The starting design is a 70-residue minibinder that lays a four-stranded sheet and its loops against the target, a STAS/SEC14 domain-containing protein from Bacteroidota.

Target sequence: MLQLLEFTSDNIIATKADSQLKAGDYEKLHPIIHNILTKGKKVRWYLEIASFEQWSDDQFLQCISHSDDFEKICCVGANEDDKRIISLLQPFKNAQIRFYSIENKGNAMAWIKDT

Starting binder: QALPFSERLRFLNVPLSPRDRRLIERYYRRHLARYEVMIIDDIVYVFEGSKPVYYGPLDEFLARVRAAAQ

Backbone model:
């Protein structure tokens, strides 16, 4: 499940993932992404991982769209050596990608907002 | 999985008067209770499950909400 966080605004989509990600989770982001792009901006994605039990990679990854329109992604609470996270982030080839521990999520929030 | 009311109608970075917020909450309960509604900045998003069924300017939505309150 992918939950929108309260600091979502402007071109920042802030989310928290717990348990399994499903196709519908990314589909909900589509109109929000579309609105950012129609305003002439690139998307910034804050992704917090609270639970990392299982990813439904085939269904979730098939729903990924507009990946070239992301400019910054931070992944909070996951290791950059995790193959599942690497597979998830692979389509986002134009984005600067950073990894933060949960203890450093304040730094992640600052970075995602920084120009 | 059923979401609680506070998760089915959400306001994210929305500068609303307390009166307009209450009008939206009343309108939601009467007309949109089967949907998930998110208002982000200046846009209203309405979902049936994971599918967007409407999104548009908050100003237009507020006009409809206010008209329904009369």
């Amino acid at each position: 499940m992918l939950q929108l966080l309260e600091f979502t605004s402007d071109n920042i989509i802030a989310t928290k993932a717990d348990s399994q990600l499903k196709a519908g989770d990314y589909e909900k982001l589509h109109p929000i992404i579309h609105n950012i792009l129609t305003k002439g901006k690139k998307v910034r994605w804050y992704l917090e991982i609270a639970s990392f039990e299982q990813w439904s990679d085939d269904q979730f990854l098939q729903c990924i769209s507009h990946s070239d329109d992301f400019e910054k992604i931070c992944c909070v609470g996951a290791n950059e050596d995790d193959k599942r996270i690497i597979s998830l982030l692979q389509p986002f080839k134009n984005a600067q990608i950073r990894f933060y521990s949960i203890e450093n999520k304040g730094n992640a929030m600052a970075w995602i907002k920084d120009t | 999985q059923a979401l609680p009311f506070s998760e089915r109608l959400r306001f994210l970075n929305v500068p609303l008067s307390p009166r307009d917020r209450r009008l939206i909450e009343r309108y939601y309960r009467r007309h949109l209770a089967r949907y998930e509604v998110m208002i982000i900045d200046d846009i209203v998003y309405v979902f049936e499950g994971s599918k967007p069924v409407y999104y548009g300017p908050l100003d237009e939505f507020l006009a409809r909400v206010r008209a329904a309150a009369q």

The structures and binding effects here all come from model predictions, so experiments could tell a different story.

Binder residues R10, L12, N13, M38, I40 and D41 follow the target's N-terminal strand and loop, from L4 to D10. Binder I43, Y45, F47, S50, P52 and Y55 cover a helical surface running from G24 to N35. Two binder acids form salt bridges along that helical side, E36 with target K28 and D42 with target K39. Each mutant is compared with the parent sequence, meaning the best design so far.

The first mutant combines N to H at position 13 with S to D at position 50. N13 rests against target S9, and S50 against target G24. What the pair does, basically, is boost predicted binding. H13 keeps the S9 contact and adds a hydrogen bond to the backbone of target E6, D50 reaches target K28 as well as G24, and binder D41 gains a hydrogen bond to S9. The extra hydrogen bonds and an acid near a lysine could both help, though this mutant cannot separate them. Both replacements are carried forward.

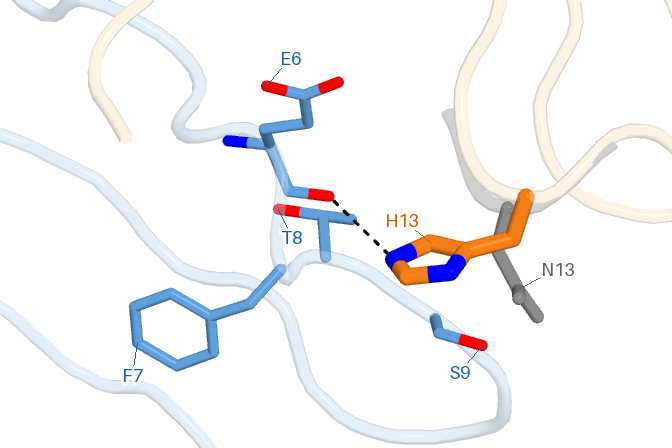
N to H at position 13, with the old side chain gray, the new one orange, and target E6, F7, T8 and S9 blue. Each close-up shows one of several predicted models, with close polar atoms joined by dashes; only those that persist from model to model count as bonds in the text.

Next is Y to M at position 45, where the tyrosine on the third strand lies over target P31 and I32. Note that this is expected to weaken the complex greatly. The mutant has no reliably predicted placement on the target. Aromatic rings stack well against proline, and a flexible methionine probably cannot supply the same flat surface.

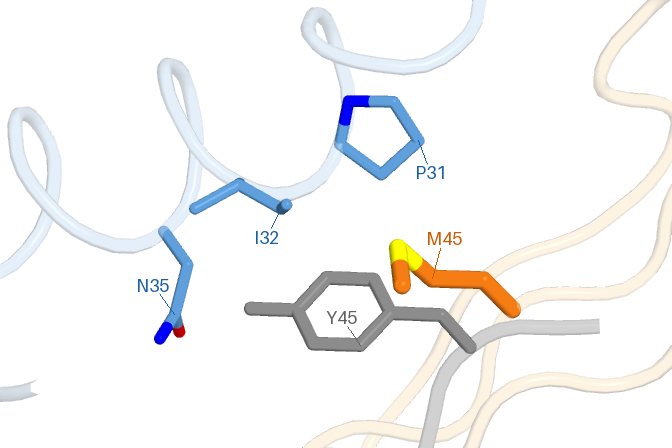
Y to M at position 45, beside target P31, I32 and N35.

D to Y at position 42 changes the loop residue that pairs with target K39. With this replacement, computed binding comes out far weaker than for the parent sequence, and the bound arrangement is uncertain. Losing the negative charge is a likely cause, and the bulky ring may also be awkward in this loop.

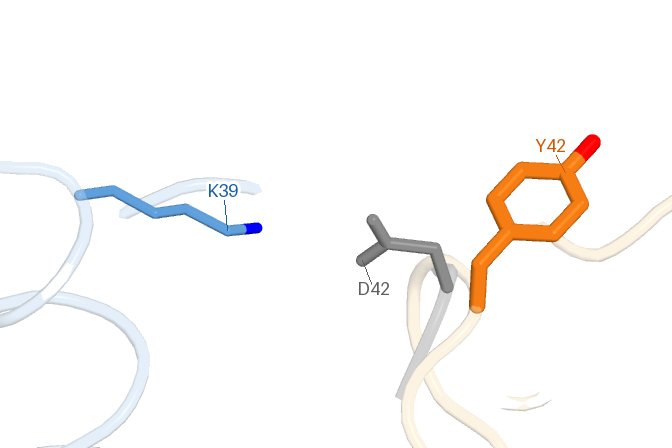
D to Y at position 42, beside target K39.

Now take F to Y at position 5 together with E to H at position 36. F5 only grazes target M1, L2 and Q3, while E36 has the salt bridge to target K28. Versus the parent sequence, this mutant is predicted to be a much weaker binder. Neither new residue holds a consistent contact, and binder Y55 loses its hydrogen bond and packing with target H34. The missing salt bridge is the natural suspect, but position 5 may contribute.

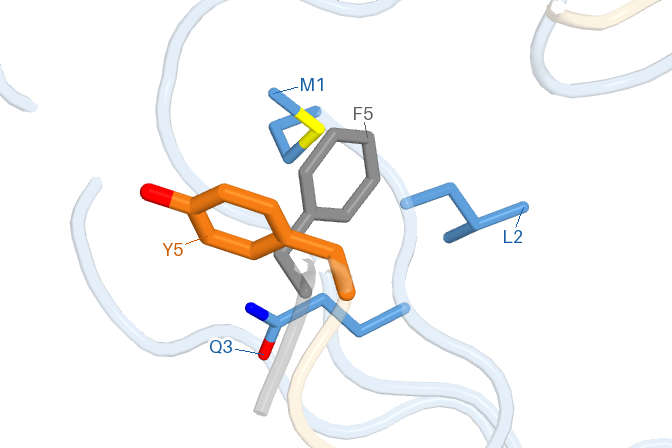
F to Y at position 5, with target M1, L2 and Q3.

Another mutant pairs E to D at position 36 with F to L at position 47. Both original residues meet target K28, E36 through its charge and F47 through a ring that also covers target P31. What these replacements do is sharply reduce modelled binding. There is no trustworthy pose to inspect, but shrinking two side chains around the same lysine plausibly costs both reach and buried surface.

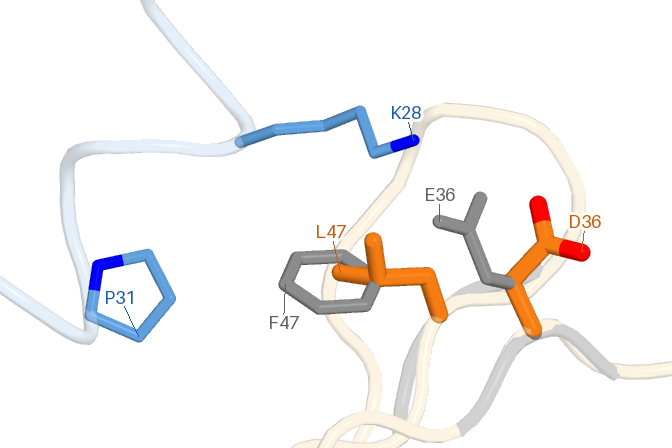
F to L at position 47 and E to D at position 36, overlaid on the parent's pose, with target K28 and P31.

P to S at position 52 alters a fourth-strand residue that sits against target P31. This one is expected to strengthen the complex. Serine touches the same proline and gains no new partner, so the contacts don't explain the improvement. One possibility is that the strand forms more comfortably with serine, which has the backbone NH that proline lacks. S52 joins H13 and D50 in the parent sequence.

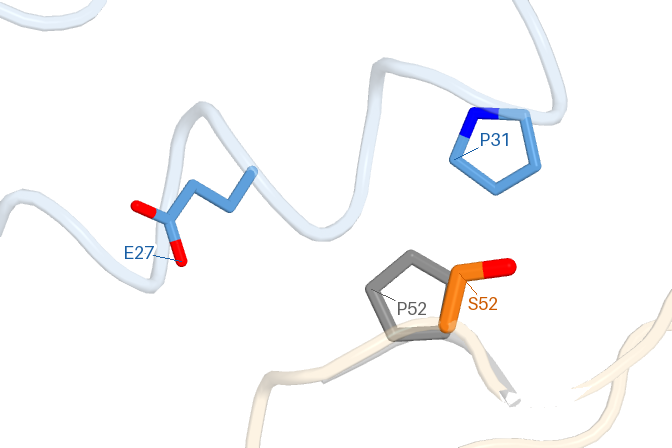
P to S at position 52, near target E27 and P31.

I to G at position 43 removes a third-strand side chain that leans on target N35. With glycine there, predicted binding comes out far weaker than for the parent sequence. The position no longer engages the target, and new packing elsewhere (binder F5 on target Q3 and L4, binder Y45 on N35) does not compensate. Isoleucine favors strands, so glycine may loosen the sheet as well as leave a gap.

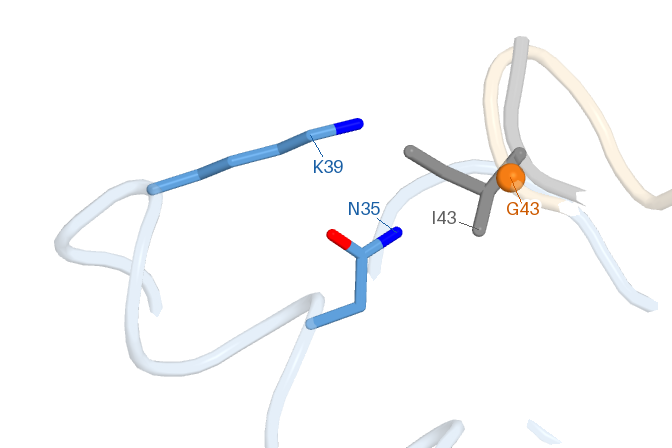
I to G at position 43, near target N35 and K39.

Then comes D to S at position 41. This loop aspartate nestles against target S9 and hydrogen bonds to both S9 and the backbone of target D10. Versus the parent sequence, the mutant is modelled as a much weaker binder. Serine makes no lasting contact, and neighboring binder I40 comes away from target T8. It is probably too short to span the sites that the carboxylate holds together.

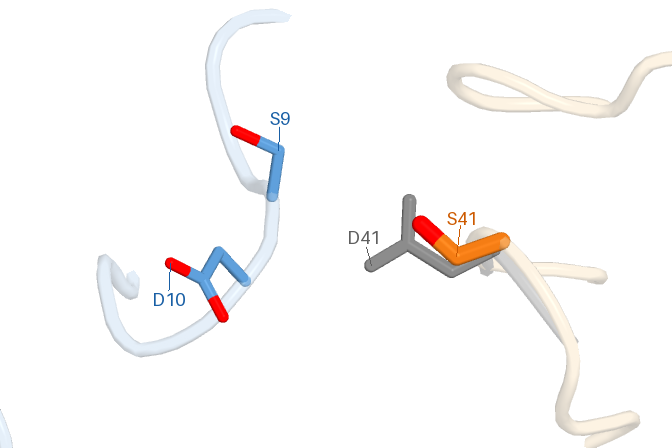
D to S at position 41, with target S9 and D10.

One residue along, D to S at position 42 puts a small polar group in place of the partner of target K39. The predicted effect is a large drop in binding, with the serine finding no regular partner on the target. Since small serine and large tyrosine both fare badly here, the lost charge explains things better than size does.

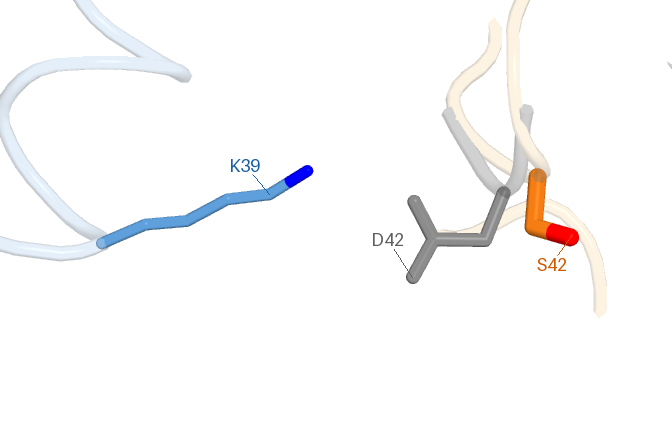
D to S at position 42, with target K39.

E to D at position 36, this time alone, shortens the acid that bridges to target K28 by one methylene. Note that this is expected to leave the complex much weaker. Aspartate only brushes the lysine. The charge is unchanged, so the inference is that this second-strand position needs the length of glutamate to make the salt bridge.

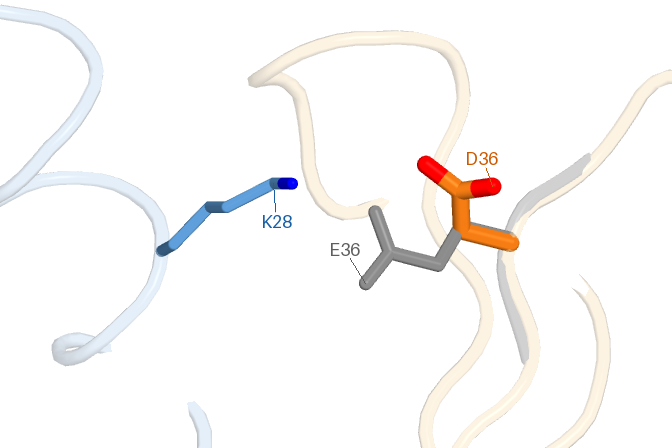
E to D at position 36, with target K28.

R to E at position 10 reverses a charge on the first strand, where the parent's arginine hydrogen bonds to the backbone of target L4. With glutamate, computed binding comes out far weaker. That hydrogen bond disappears and nothing stable replaces it. The new acid may also be repelled by target E6, which paired with R10 in the starting design.

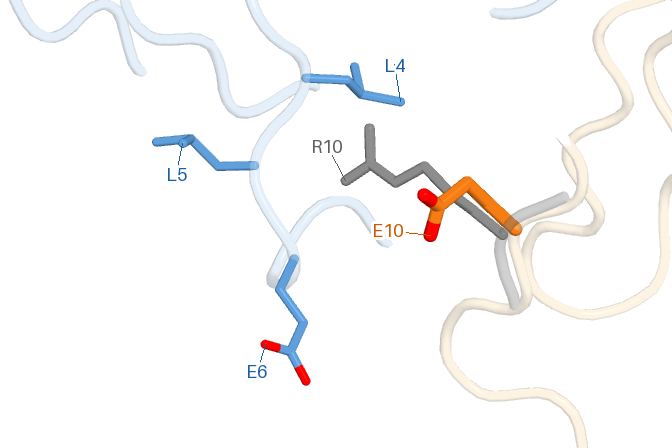
R to E at position 10, alongside target L4, L5 and E6.

D to N at position 41 swaps the acid bonded to target S9 and the D10 backbone for an amide of similar size. Against the parent sequence, this is predicted to be a far weaker binder. Asparagine only skims those two residues, and binder I40 again loses target T8, although binder F5 picks up target Q3. Taken with the serine result, this suggests that the site depends on the carboxylate, a strong hydrogen bond acceptor at both oxygens.

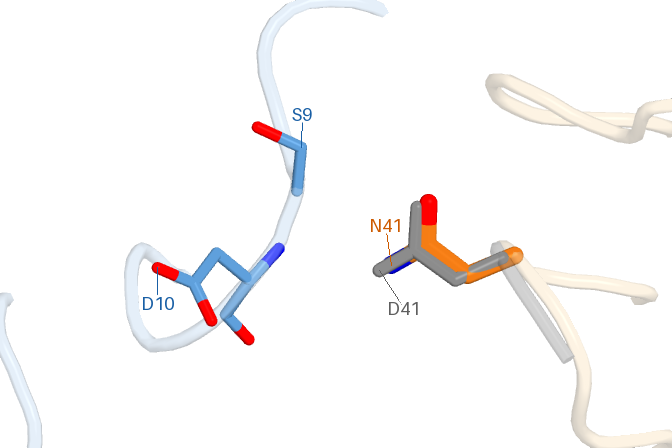
D to N at position 41, alongside target S9 and D10.

R to N at position 10 puts a neutral residue where arginine bonds to the target L4 backbone. What this does, basically, is cut predicted binding severely. Asparagine keeps no dependable contact with the target. Repulsion therefore cannot account for both results at this position, and the common factor is more likely the loss of arginine's long, positively charged, hydrogen-bonding side chain.

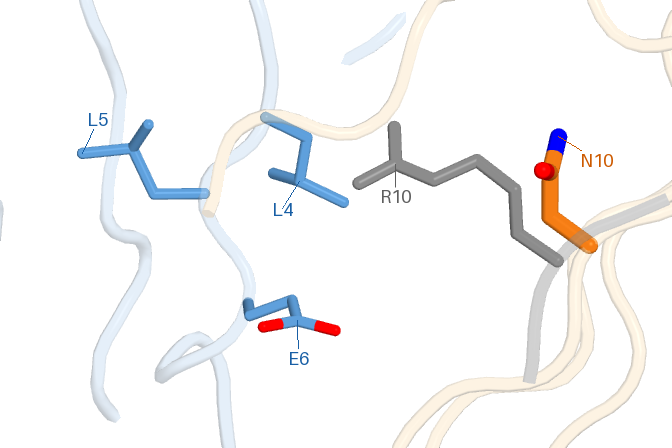
R to N at position 10, near target L4, L5 and E6.

Y to I at position 45 and F to D at position 47 change both third-strand aromatics, which between them cover target K28, P31 and I32. The pair is expected to weaken the complex substantially. I45 still contacts P31 and I32, but D47 hardly reaches K28. Binder D41 lets go of target S9, and binder S52 of P31. New hydrogen bonds, from binder D42 to target N35 and from the binder G49 backbone to K28, don't make up the difference. The sheet may sit differently without its rings, though neither replacement can be singled out.

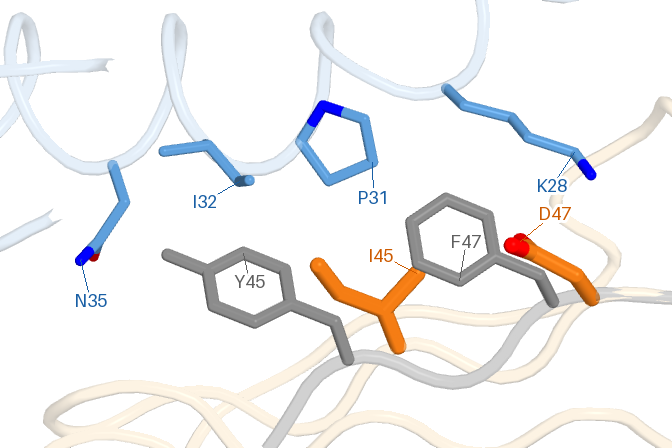
Y to I at position 45 and F to D at position 47, with target K28, P31, I32 and N35.

Y to Q at position 45 exchanges the ring over target P31 and I32 for a polar amide. With glutamine, modelled binding comes out far below that of the parent sequence, and no convincing bound pose emerges. Nonpolar methionine behaves the same way, which points to the broad aromatic shape as the useful feature, beyond hydrophobicity alone.

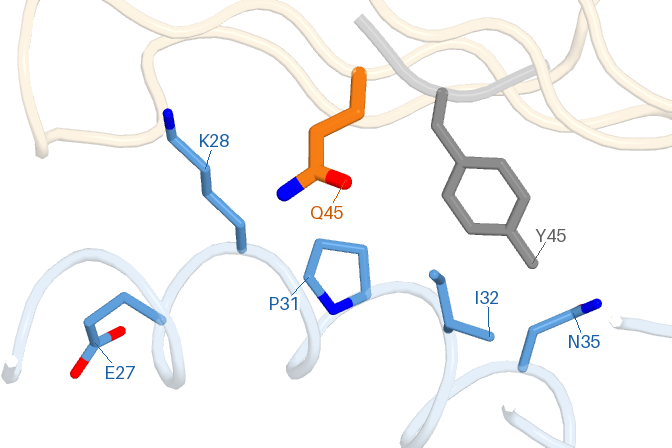
Y to Q at position 45, with target E27, K28, P31, I32 and N35.

R to N at position 10 returns, now with V to A at position 53. R10 has its bond to the target L4 backbone, while V53 on the fourth strand has no persistent target contact. Versus the parent sequence, this mutant is computed to bind much more weakly. Neither new residue settles against the target, and binder D41 loses its packing on target S9. The position 10 replacement causes a large loss by itself, so this says little about alanine at 53.

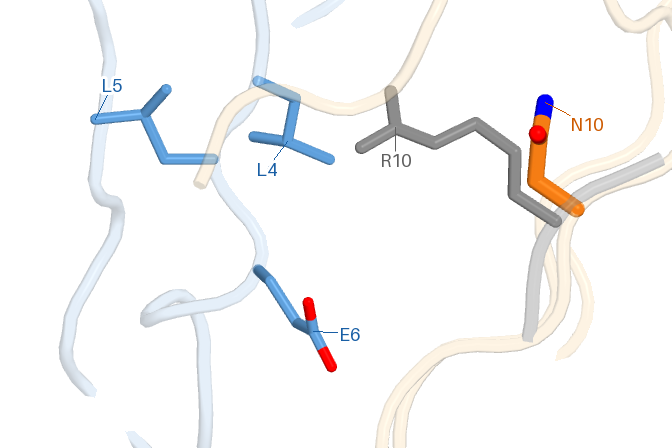
R to N at position 10 in the double mutant, with target L4, L5 and E6.

E to R at position 7 comes with H to N at position 13, which restores the starting residue there. Binder E7 lies in a loop with no regular target partner, while H13 touches target S9 and bonds to the target E6 backbone. Together the replacements reduce predicted binding. R7 finds no partner either, and N13 keeps only the S9 contact. The hydrogen bond from binder D41 to S9 also goes, so a thinner network along this target loop is a plausible cause.

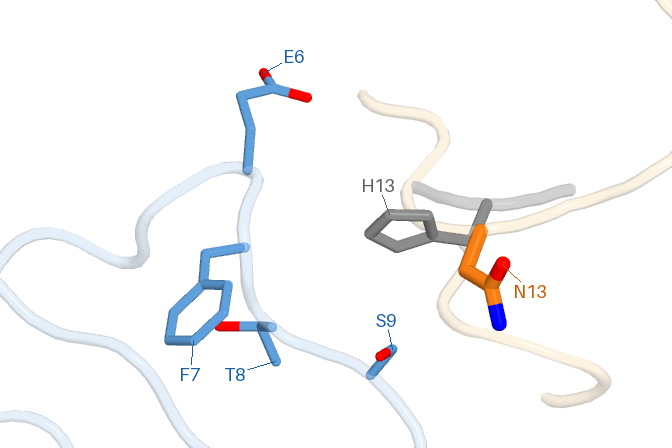
H to N at position 13 in the double mutant, with target E6, F7, T8 and S9.

H to N at position 13 is also made alone, replacing the same histidine at target E6 and S9. This too is expected to weaken the complex. Asparagine still rests on S9 and binder L12 gains a contact with target L4, but the same two hydrogen bonds are lost. This isolates a contribution from histidine, probably through its own bond to the target backbone and some help in positioning binder D41.

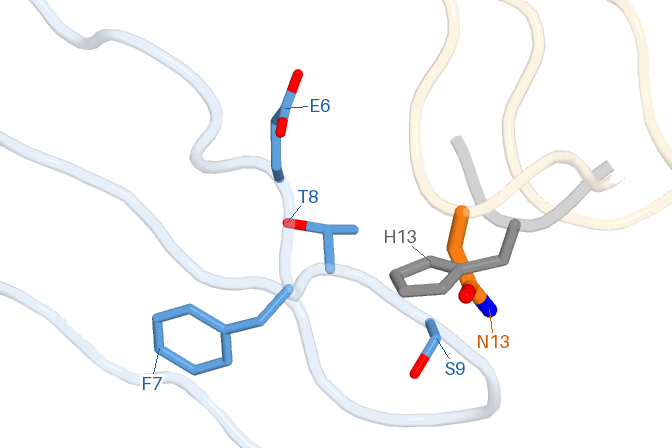
H to N at position 13 alone, with target E6, F7, T8 and S9.

The best design overall carries N to H at position 13, S to D at position 50 and P to S at position 52. It is predicted to bind far better than the starting design, and its interface is modelled with confidence.

Final binder: QALPFSERLRFLHVPLSPRDRRLIERYYRRHLARYEVMIIDDIVYVFEGDKSVYYGPLDEFLARVRAAAQ

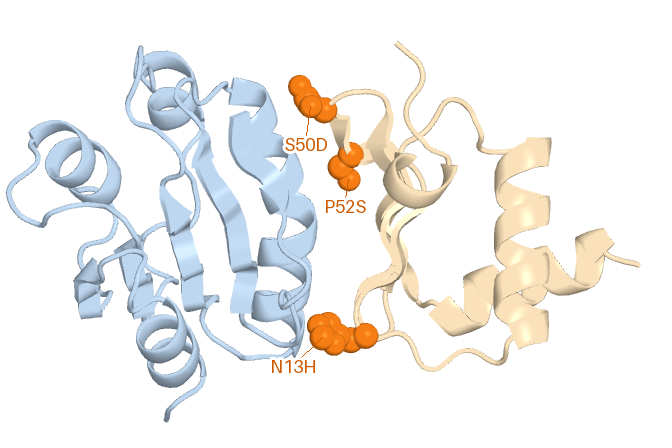
The whole final complex, with the target pale blue, the binder pale orange, and side chains that differ from the start as orange spheres.

For this target, the predictions favor a sheet with an aromatic center and well-placed polar anchors. Over the target's helical surface, that means rings at binder positions 45 and 47 covering K28, P31 and I32, with the evidence clearest for Y45 because F47 is never changed alone. A strand-friendly side chain such as isoleucine suits position 43, against target N35, and serine is preferred to proline at 52. The target's lysines call for acids, glutamate at 36 to reach K28 and aspartate at 42 for K39. Binder D50 fits that pattern, although its own contribution is untested.

Along the target's N-terminal stretch, the predictions favor hydrogen bonds from binder R10 to the L4 backbone, from H13 to the E6 backbone, and from D41 to S9 and the D10 backbone. They argue against trading the central ring for a flexible chain, putting glycine at 43, or removing the charges at 10, 41 and 42. Even conservative replacements, such as E to D at 36 or D to N at 41, carry a large predicted cost in binding.